A histidine sits beside an arginine on a loop of the target, a streptococcal Ltp family lipoprotein. Nearby helices mix greasy side chains with charged ones, and the starting nanobody reached across this surface with all three of its binding loops, CDR1, CDR2 and CDR3.

Target sequence: MSKLGIYDQLTSDVEKYAAEDAQYAVDHLKANYKKAALKRAKSYYKIMHMSKQDIYDQLSNENGDKFTAEQAQYAIDHAKLDYKKSALEKAKSYKKTLDLSSDEIYEQLTSEHRAKFTTEEAQYTIDHLND

Starting nanobody: QVQLVESGGGLVQPGGSLRLSCAASGFTLSDYVMSWVRQAPGEGFEWVSSIIWRGRTQDGDSAKGRFTTSRDDAKNTLYLQMSNLQPEDTGVYYCATTSDPLDRGLFNSWGQGTQVTVSS

Predicted complex (target, then binder):
């Protein structure tokens, strides 16, 4: 739940809290939103093998996780993930499941409209697909 | 601005056929992985099919042998040709973009949907 949703709940007539007390409670929960974004980023990486940019975009997407830009940035900065490894795992899945060629894998991995890996990360996968 | 508009739905008898269209604006369809997704009344979303940027398609179990996904790059339009429709195919059909051809649950953009009703 976002910071704004918590604030609205705490200031309702049902709760009968002073606004000052409600703001104090919201501020103490502030760090939890960044930690939640971090946990979600690690999940996207582990389960879906997503790129750094794709994780950021999914975390901050208004049709998705709806974290703020600051919270999404915090998550990718602190997750300490190896995106060469996730790119390689994606490439293996594309080859196995979709029978994509090396050129098709490279295009999928590097497209700003699709997987959004860096060219260095995509080249690593092409170099290591048959290891 | 990115926009997807589905059309071509309607009422059809069992065994019938429909062709759905998805007109895209604000982006080039062939640069993306495009999917058809449907939602039956009171149910979750079901992935129907996908077409990748090079024209290869993948079909879900419900679509195999009955539905064909295609696109017209000149018209920037995605199509779903449905045949041998059955009552269980009733639902709202959406076209959507994804980041990954193997991802059938994280959609970046999608339209308002078009209703398909199969009943006698």
């Amino acid at each position: 739940m976002s910071k704004l949703g918590i604030y609205d709940q705490l200031t309702s007539d049902v709760e009968k809290y002073a606004a000052e007390d409600a703001q104090y409670a919201v501020d103490h929960l502030k760090a939890n939103y960044k930690k939640a974004a971090l946990k979600r980023a690690k999940s996207y990486y582990k389960i879906m093998h997503m790129s750094k940019q794709d994780i950021y975009d999914q975390l901050s997407n208004e049709n998705g996780d709806k974290f703020t830009a600051e919270q999404a940035q915090y998550a990718i900065d602190h997750a300490k993930l190896d995106y060469k490894k996730s790119a390689l795992e994606k490439a293996k899945s594309y080859k196995k499941t979709l029978d994509l060629s090396s050129d098709e894998i490279y295009e999928q991995l590097t497209s700003e409209h699709r997987a959004k890996f860096t060219t260095e990360e995509a080249q690593y996968t092409i170099d290591h697909l048959n290891d | 601005q990115v926009q997807l508009v589905e059309s071509g739905g309607g009422l059809v008898q069992p065994g019938g056929s429909l062709r759905l269209s998805c007109a895209a604006s604000g982006f080039t369809l062939s640069d993306y992985v495009m999917s058809w997704v449907r939602q039956a009344p009171g149910e979750g979303f079901e992935w129907v099919s996908s077409i990748i940027w090079r024209g290869r398609t993948q079909d879900g179990d419900s679509a195999k042998g009955r539905f064909t996904t295609s696109r017209d790059d000149a018209k920037n339009t995605l199509y779903l040709q449905m045949s041998n429709l059955q009552p269980e195919d009733t639902g709202v059909y959406y076209c959507a973009t994804t980041s990954d051809p193997l991802d059938r649950g994280l959609f970046n953009s999608w339209g308002q949907g078009t209703q398909v009703t199969v009943s006698s």

Every structure and binding outcome here came from prediction, and none from measurement. Residues are numbered sequentially along each chain, without an antibody numbering scheme.

## Candidate 1: S30R

With S30R in CDR1, predicted affinity was higher than for the starting design. Neither serine nor arginine held a steady contact with the target, so the contacts did not explain the gain. This candidate became the running best.

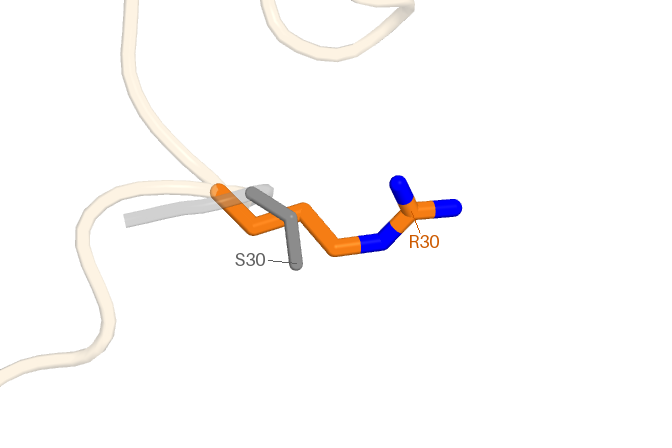
The S30R replacement, with no target residue near enough to draw; close-ups show old side chains in gray, new ones in orange and target residues in blue. These views use one predicted model apiece and draw its polar contacts as dashes; the text follows the consensus of the predictions, so the two can differ.

## Candidate 2: L102F

The CDR3 replacement L102F was expected to hurt badly. Leucine had nestled against the target's Ser93, Tyr94, Thr97 and Leu98, whereas the phenylalanine version could not be placed reliably. Both side chains are hydrophobic, so this helical patch probably selects for shape, favoring a branched chain over a rigid ring.

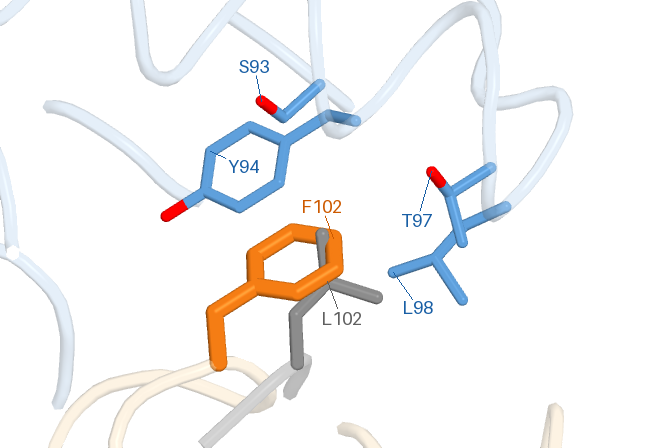
L102F beside target residues Ser93, Tyr94, Thr97 and Leu98.

## Candidate 3: Y32L, R56E, P101S, L102Y

Together, Y32L, R56E, P101S and L102Y gave a much lower predicted affinity, and no trustworthy binding arrangement emerged. In the running best, Tyr32 had hydrogen-bonded to the target's His113, and Arg56 to the backbone of its Leu98. The binder's Pro101 and Leu102 had both rested on the patch around Tyr94. With all of these disturbed, no single replacement could be blamed.

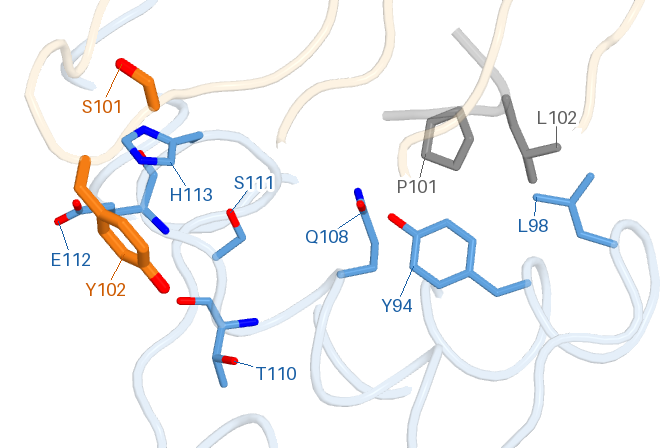
L102Y and P101S laid onto the earlier design's pose, with target residues including Tyr94, Leu98, Gln108 and His113.

## Candidate 4: Y32W

Y32W alone was expected to make a far weaker binder. The CDR1 tyrosine had both leaned on the target's His113 and hydrogen-bonded to it; with tryptophan, the model found no convincing complex. Tryptophan is bulkier and lacks the hydroxyl, which suggests that being aromatic was not enough here.

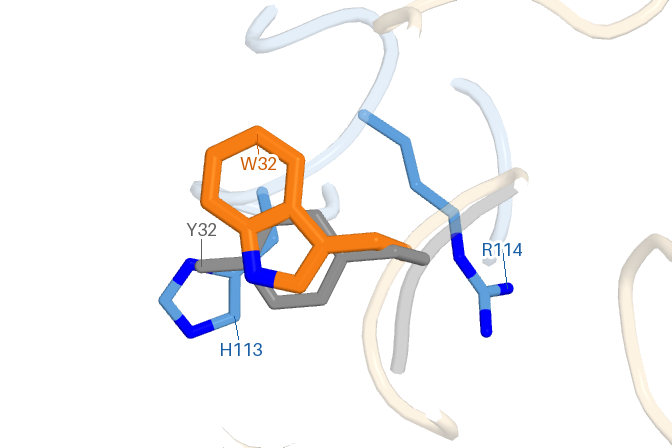
Y32W next to the target's His113 and Arg114.

## Candidate 5: D31R, Y32V, D100N, F107W

Predicted affinity was far lower with D31R, Y32V, D100N and F107W, and the binder's placement became uncertain. Asp31 and Tyr32 had lain against the target's His113, while Phe107 had no stable contact. The binder's Asp100 had formed a salt bridge with the target's Lys90, which neutral asparagine cannot do. Losing that bridge or the tyrosine ring may have mattered, but the effects could not be separated.

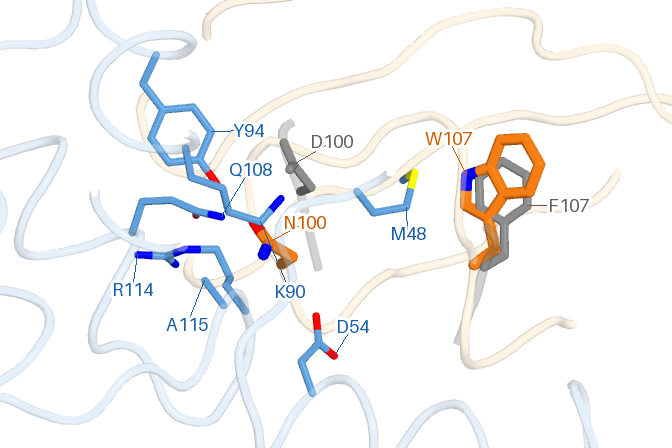
D100N and F107W laid onto the earlier design's pose, with target residues including Met48, Lys90 and Tyr94.

## Candidate 6: W53L

In CDR2, W53L was expected to give a stronger binder. Tryptophan had touched the target's Leu100, Glu104, Gln108 and Arg114 and hydrogen-bonded to Glu107. Leucine gave up that bond and the Arg114 contact, but fitted against Leu100, Glu104, Glu107 and Gln108. A compact nonpolar side chain may sit more comfortably on the carbon-rich stems of these residues.

Nearby, the backbone hydrogen bond to the target's Arg114 shifted from the binder's Asp31 to its Arg30. Leu53 was carried forward.

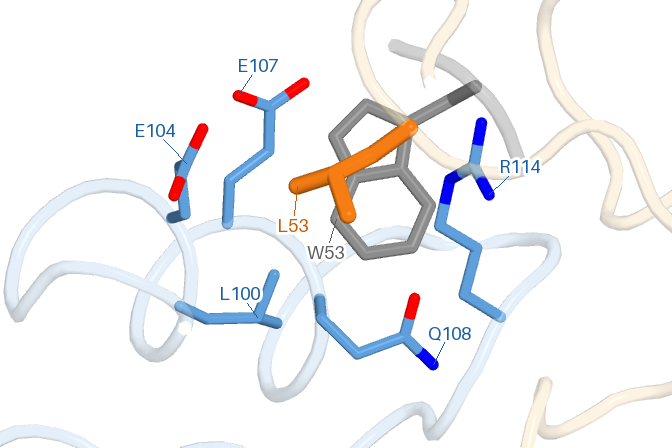
W53L among target residues Leu100, Glu104, Glu107, Gln108 and Arg114.

## Candidate 7: D31E, T98M, D103N, F107Y

The combination of D31E, T98M, D103N and F107Y was expected to help. Glu31 kept the contact with the target's His113, which Met98 only grazed, as threonine had. In CDR3, Asn103 exchanged a salt bridge to the target's Lys90 for a hydrogen bond and settled against Met48, while Tyr107 brushed Asn61.

The binder's Ser99 also gained contact with the target's Arg114 and a backbone-to-backbone hydrogen bond with Ala115, although Pro101 slipped away from Tyr94 and Gln108. No replacement could be credited individually, and all four joined the running best.

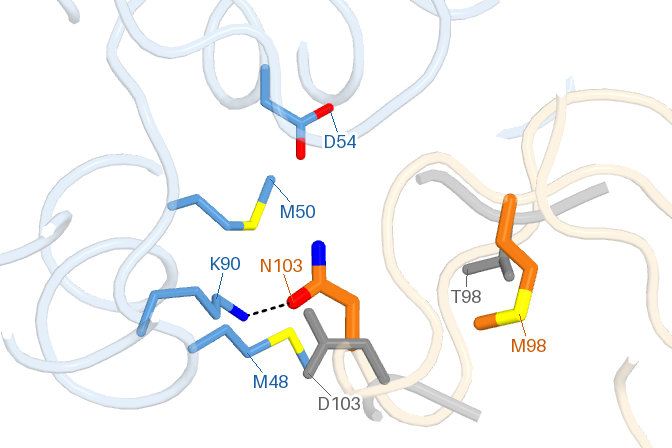
D103N and T98M with the target's Met48, Met50, Asp54 and Lys90.

## Candidate 8: S99D, L106S

Pairing S99D with L106S in CDR3 lowered predicted affinity. Ser99 had hydrogen-bonded to the target's Asp54. Aspartate gained a salt bridge to Lys116 but put its own negative charge beside Asp54. Meanwhile, Leu106 had covered the target's Tyr44, Met48 and Gln58, and serine scarcely reached Gln58. Repulsion, lost hydrophobic contact or both could have outweighed the new bridge.

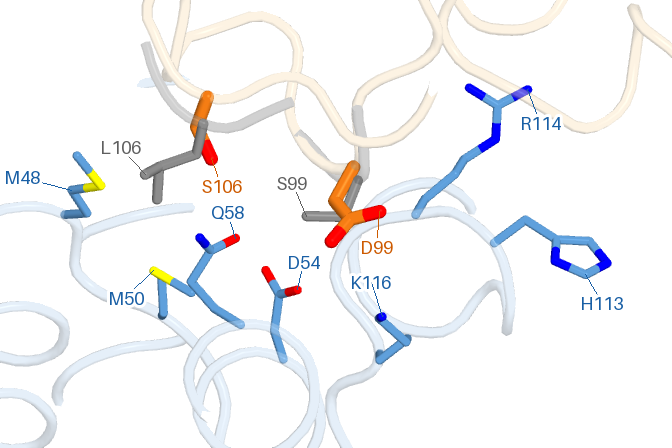
S99D and L106S with target residues including Met48, Asp54, Gln58 and Lys116.

## Candidate 9: L102P, N103P, R104K, N108G

Rewriting CDR3 with L102P, N103P, R104K and N108G was expected to yield a much weaker binder. Neither proline kept a steady hold on the target, and Gly108 lost the backbone hydrogen bonds to its Asn61 and Asn63. Lys104 picked up the target's Met48 and the backbone of Ile47, but Ser99 let go of Asp54, Gln108 and Arg114. Consecutive prolines constrain a backbone and may have reshaped the loop.

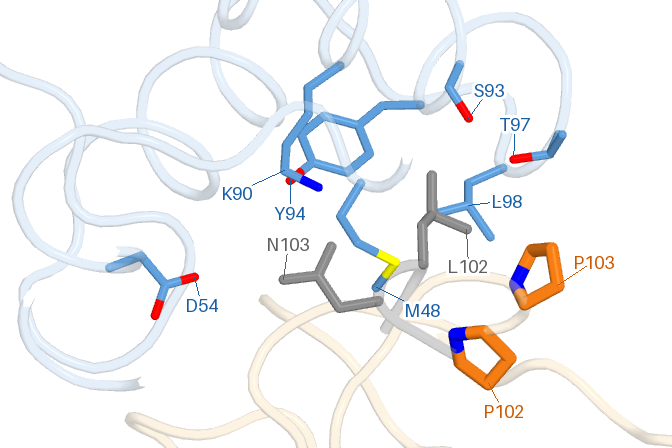
L102P and N103P with target residues including Met48, Lys90, Tyr94 and Leu98.

## Candidate 10: L102Y

On its own, L102Y left predicted affinity far below that of the running best. Leucine's fit against the target's Ser93, Tyr94, Thr97 and Leu98 gave way to a complex that could not be modelled reliably. As with phenylalanine, the ring was probably the wrong shape.

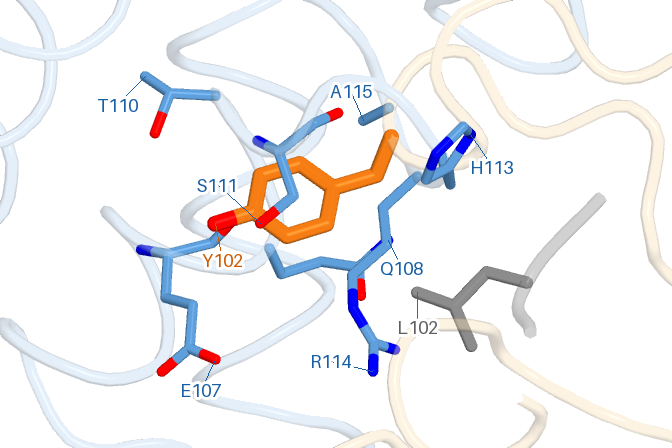
L102Y laid onto the earlier design's pose, with target residues including Glu107, Gln108, His113 and Arg114.

## Candidate 11: R30Q, V33N, L53N, L106W

A weaker binder was expected from R30Q, V33N, L53N and L106W. Gln30 preserved the backbone hydrogen bond to the target's Arg114, and Asn33 added a bond to the same residue. Asn53 traded leucine's nonpolar contacts for hydrogen bonds to Glu107 and the Glu104 backbone, while Trp106 covered the same residues as leucine had.

Elsewhere, the binder's Ser99 lost the target's Arg114 and Ala115, and Asn103 lost its bond to Lys90. New hydrogen bonds must repay the cost of displacing water, and these may not have.

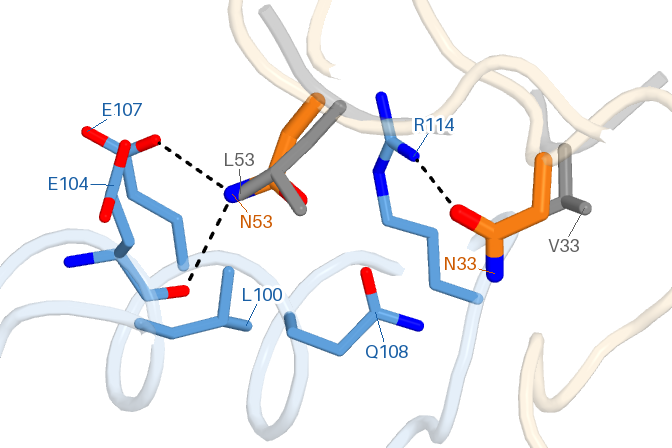
L53N and V33N with the target's Leu100, Glu104, Glu107, Gln108 and Arg114.

## Candidate 12: Y107Q

Y107Q was expected to hurt severely, and it left the binder without a dependable position on the target. The CDR3 tyrosine had only skimmed the target's Asn61, too little to explain such a drop. Since phenylalanine had also served here, a ring of that size may support the loop itself.

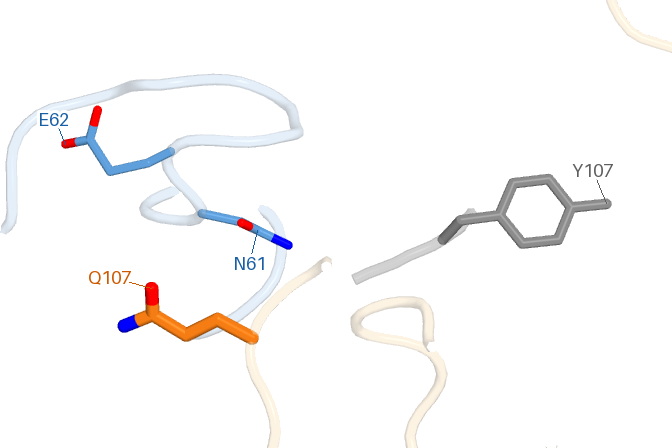
Y107Q laid onto the earlier design's pose, near the target's Asn61 and Glu62.

## Candidate 13: M34V, Q58V

Predicted affinity was higher with M34V in CDR1 and Q58V in CDR2. Position 34 had no lasting target contact before or after. Val58 lay against the target's Leu98, as glutamine had, offering it a plausibly better-matched nonpolar partner. The binder's Val33 also gained contact with Arg114, while Arg56 lost a hydrogen bond to the backbone of the target's Asp99. Either replacement could have been responsible, and both were kept.

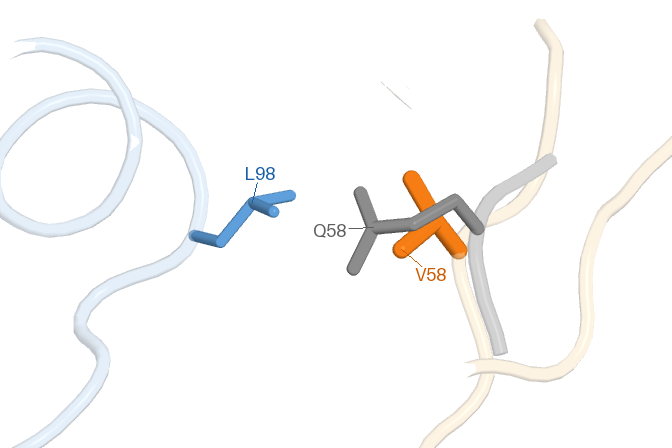
Q58V beside the target's Leu98.

## Candidate 14: Y32T, I52V, N103G, N108K

With Y32T, I52V, N103G and N108K, the design was expected to be a far weaker binder, and its docking was unresolved. Threonine removed the ring that had met the target's His113, and glycine removed the side chain that had reached Met48 and Lys90. Ile52 had made only glancing contacts, and Asn108 had bonded to the target's Asn63 through its backbone. Losing Tyr32 was a plausible cause, though not an isolated one.

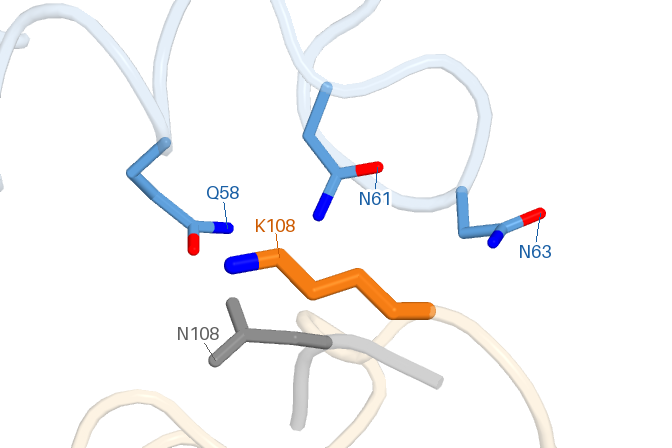
N108K laid onto the earlier design's pose, with the target's Gln58, Asn61 and Asn63.

## Candidate 15: Y32D, I52V, L53F, R54M

The set Y32D, I52V, L53F and R54M sharply lowered predicted affinity. Asp32 still hydrogen-bonded to the target's His113 but no longer lay against it, hinting that the bond alone was insufficient. Val52 fell out of contact, and Phe53 reached the target's Arg114 while leaving Leu100 and Gln108. Met54 could not reproduce arginine's salt bridge to Glu107. Any of these losses could have contributed.

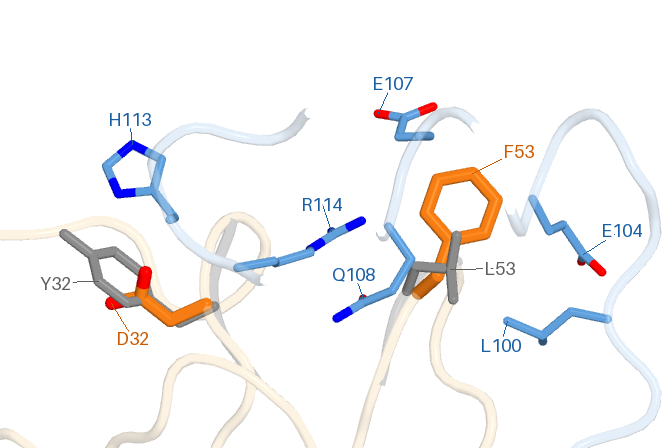
L53F and Y32D with target residues including Leu100, Glu107, His113 and Arg114.

## What this target wants

The best design overall was candidate 13, carrying S30R, D31E, M34V, W53L, Q58V, T98M, D103N and F107Y. Its interface was modelled with confidence, and its predicted affinity was much higher than the starting design's.

Final nanobody: QVQLVESGGGLVQPGGSLRLSCAASGFTLREYVVSWVRQAPGEGFEWVSSIILRGRTVDGDSAKGRFTTSRDDAKNTLYLQMSNLQPEDTGVYYCATMSDPLNRGLYNSWGQGTQVTVSS

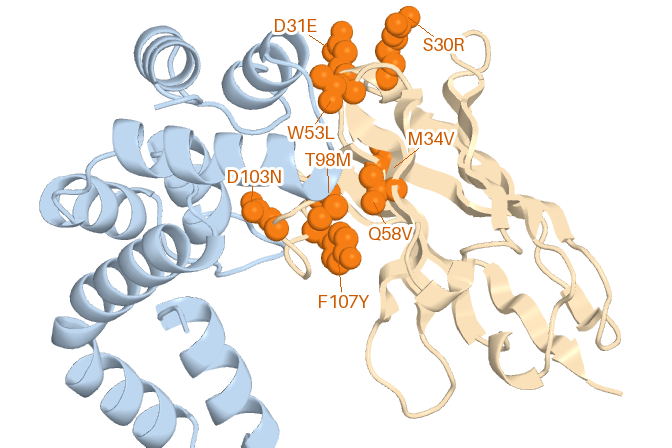
The final complex, with the target in pale blue, the binder in pale orange and side chains that differ from the start as orange spheres.

The predictions favored a binder with Tyr32 both touching and hydrogen-bonding to the target's His113, Leu102 on the patch from Ser93 to Leu98, and compact Leu53 beside the target's Leu100 and Gln108. Single replacements supported each choice, and also argued for keeping a ring like that of Tyr107, despite its slight contact.

Other preferences rested on contacts and combined replacements, so they were less certain. The binder's Arg54 and Arg56 supplied positive charges for the target's Glu107 and Glu104, and its Asp100 a negative one for Lys90. Small, neutral Ser99 suited the target's Asp54, and hydrophobic Leu106 suited Tyr44, Met48 and Met50.

The predictions argued against aromatic rings at binder position 102, replacing Tyr32, and glutamine at 107. More tentatively, they disfavored an acid at 99, a small polar residue at 106, and consecutive prolines at 102 and 103.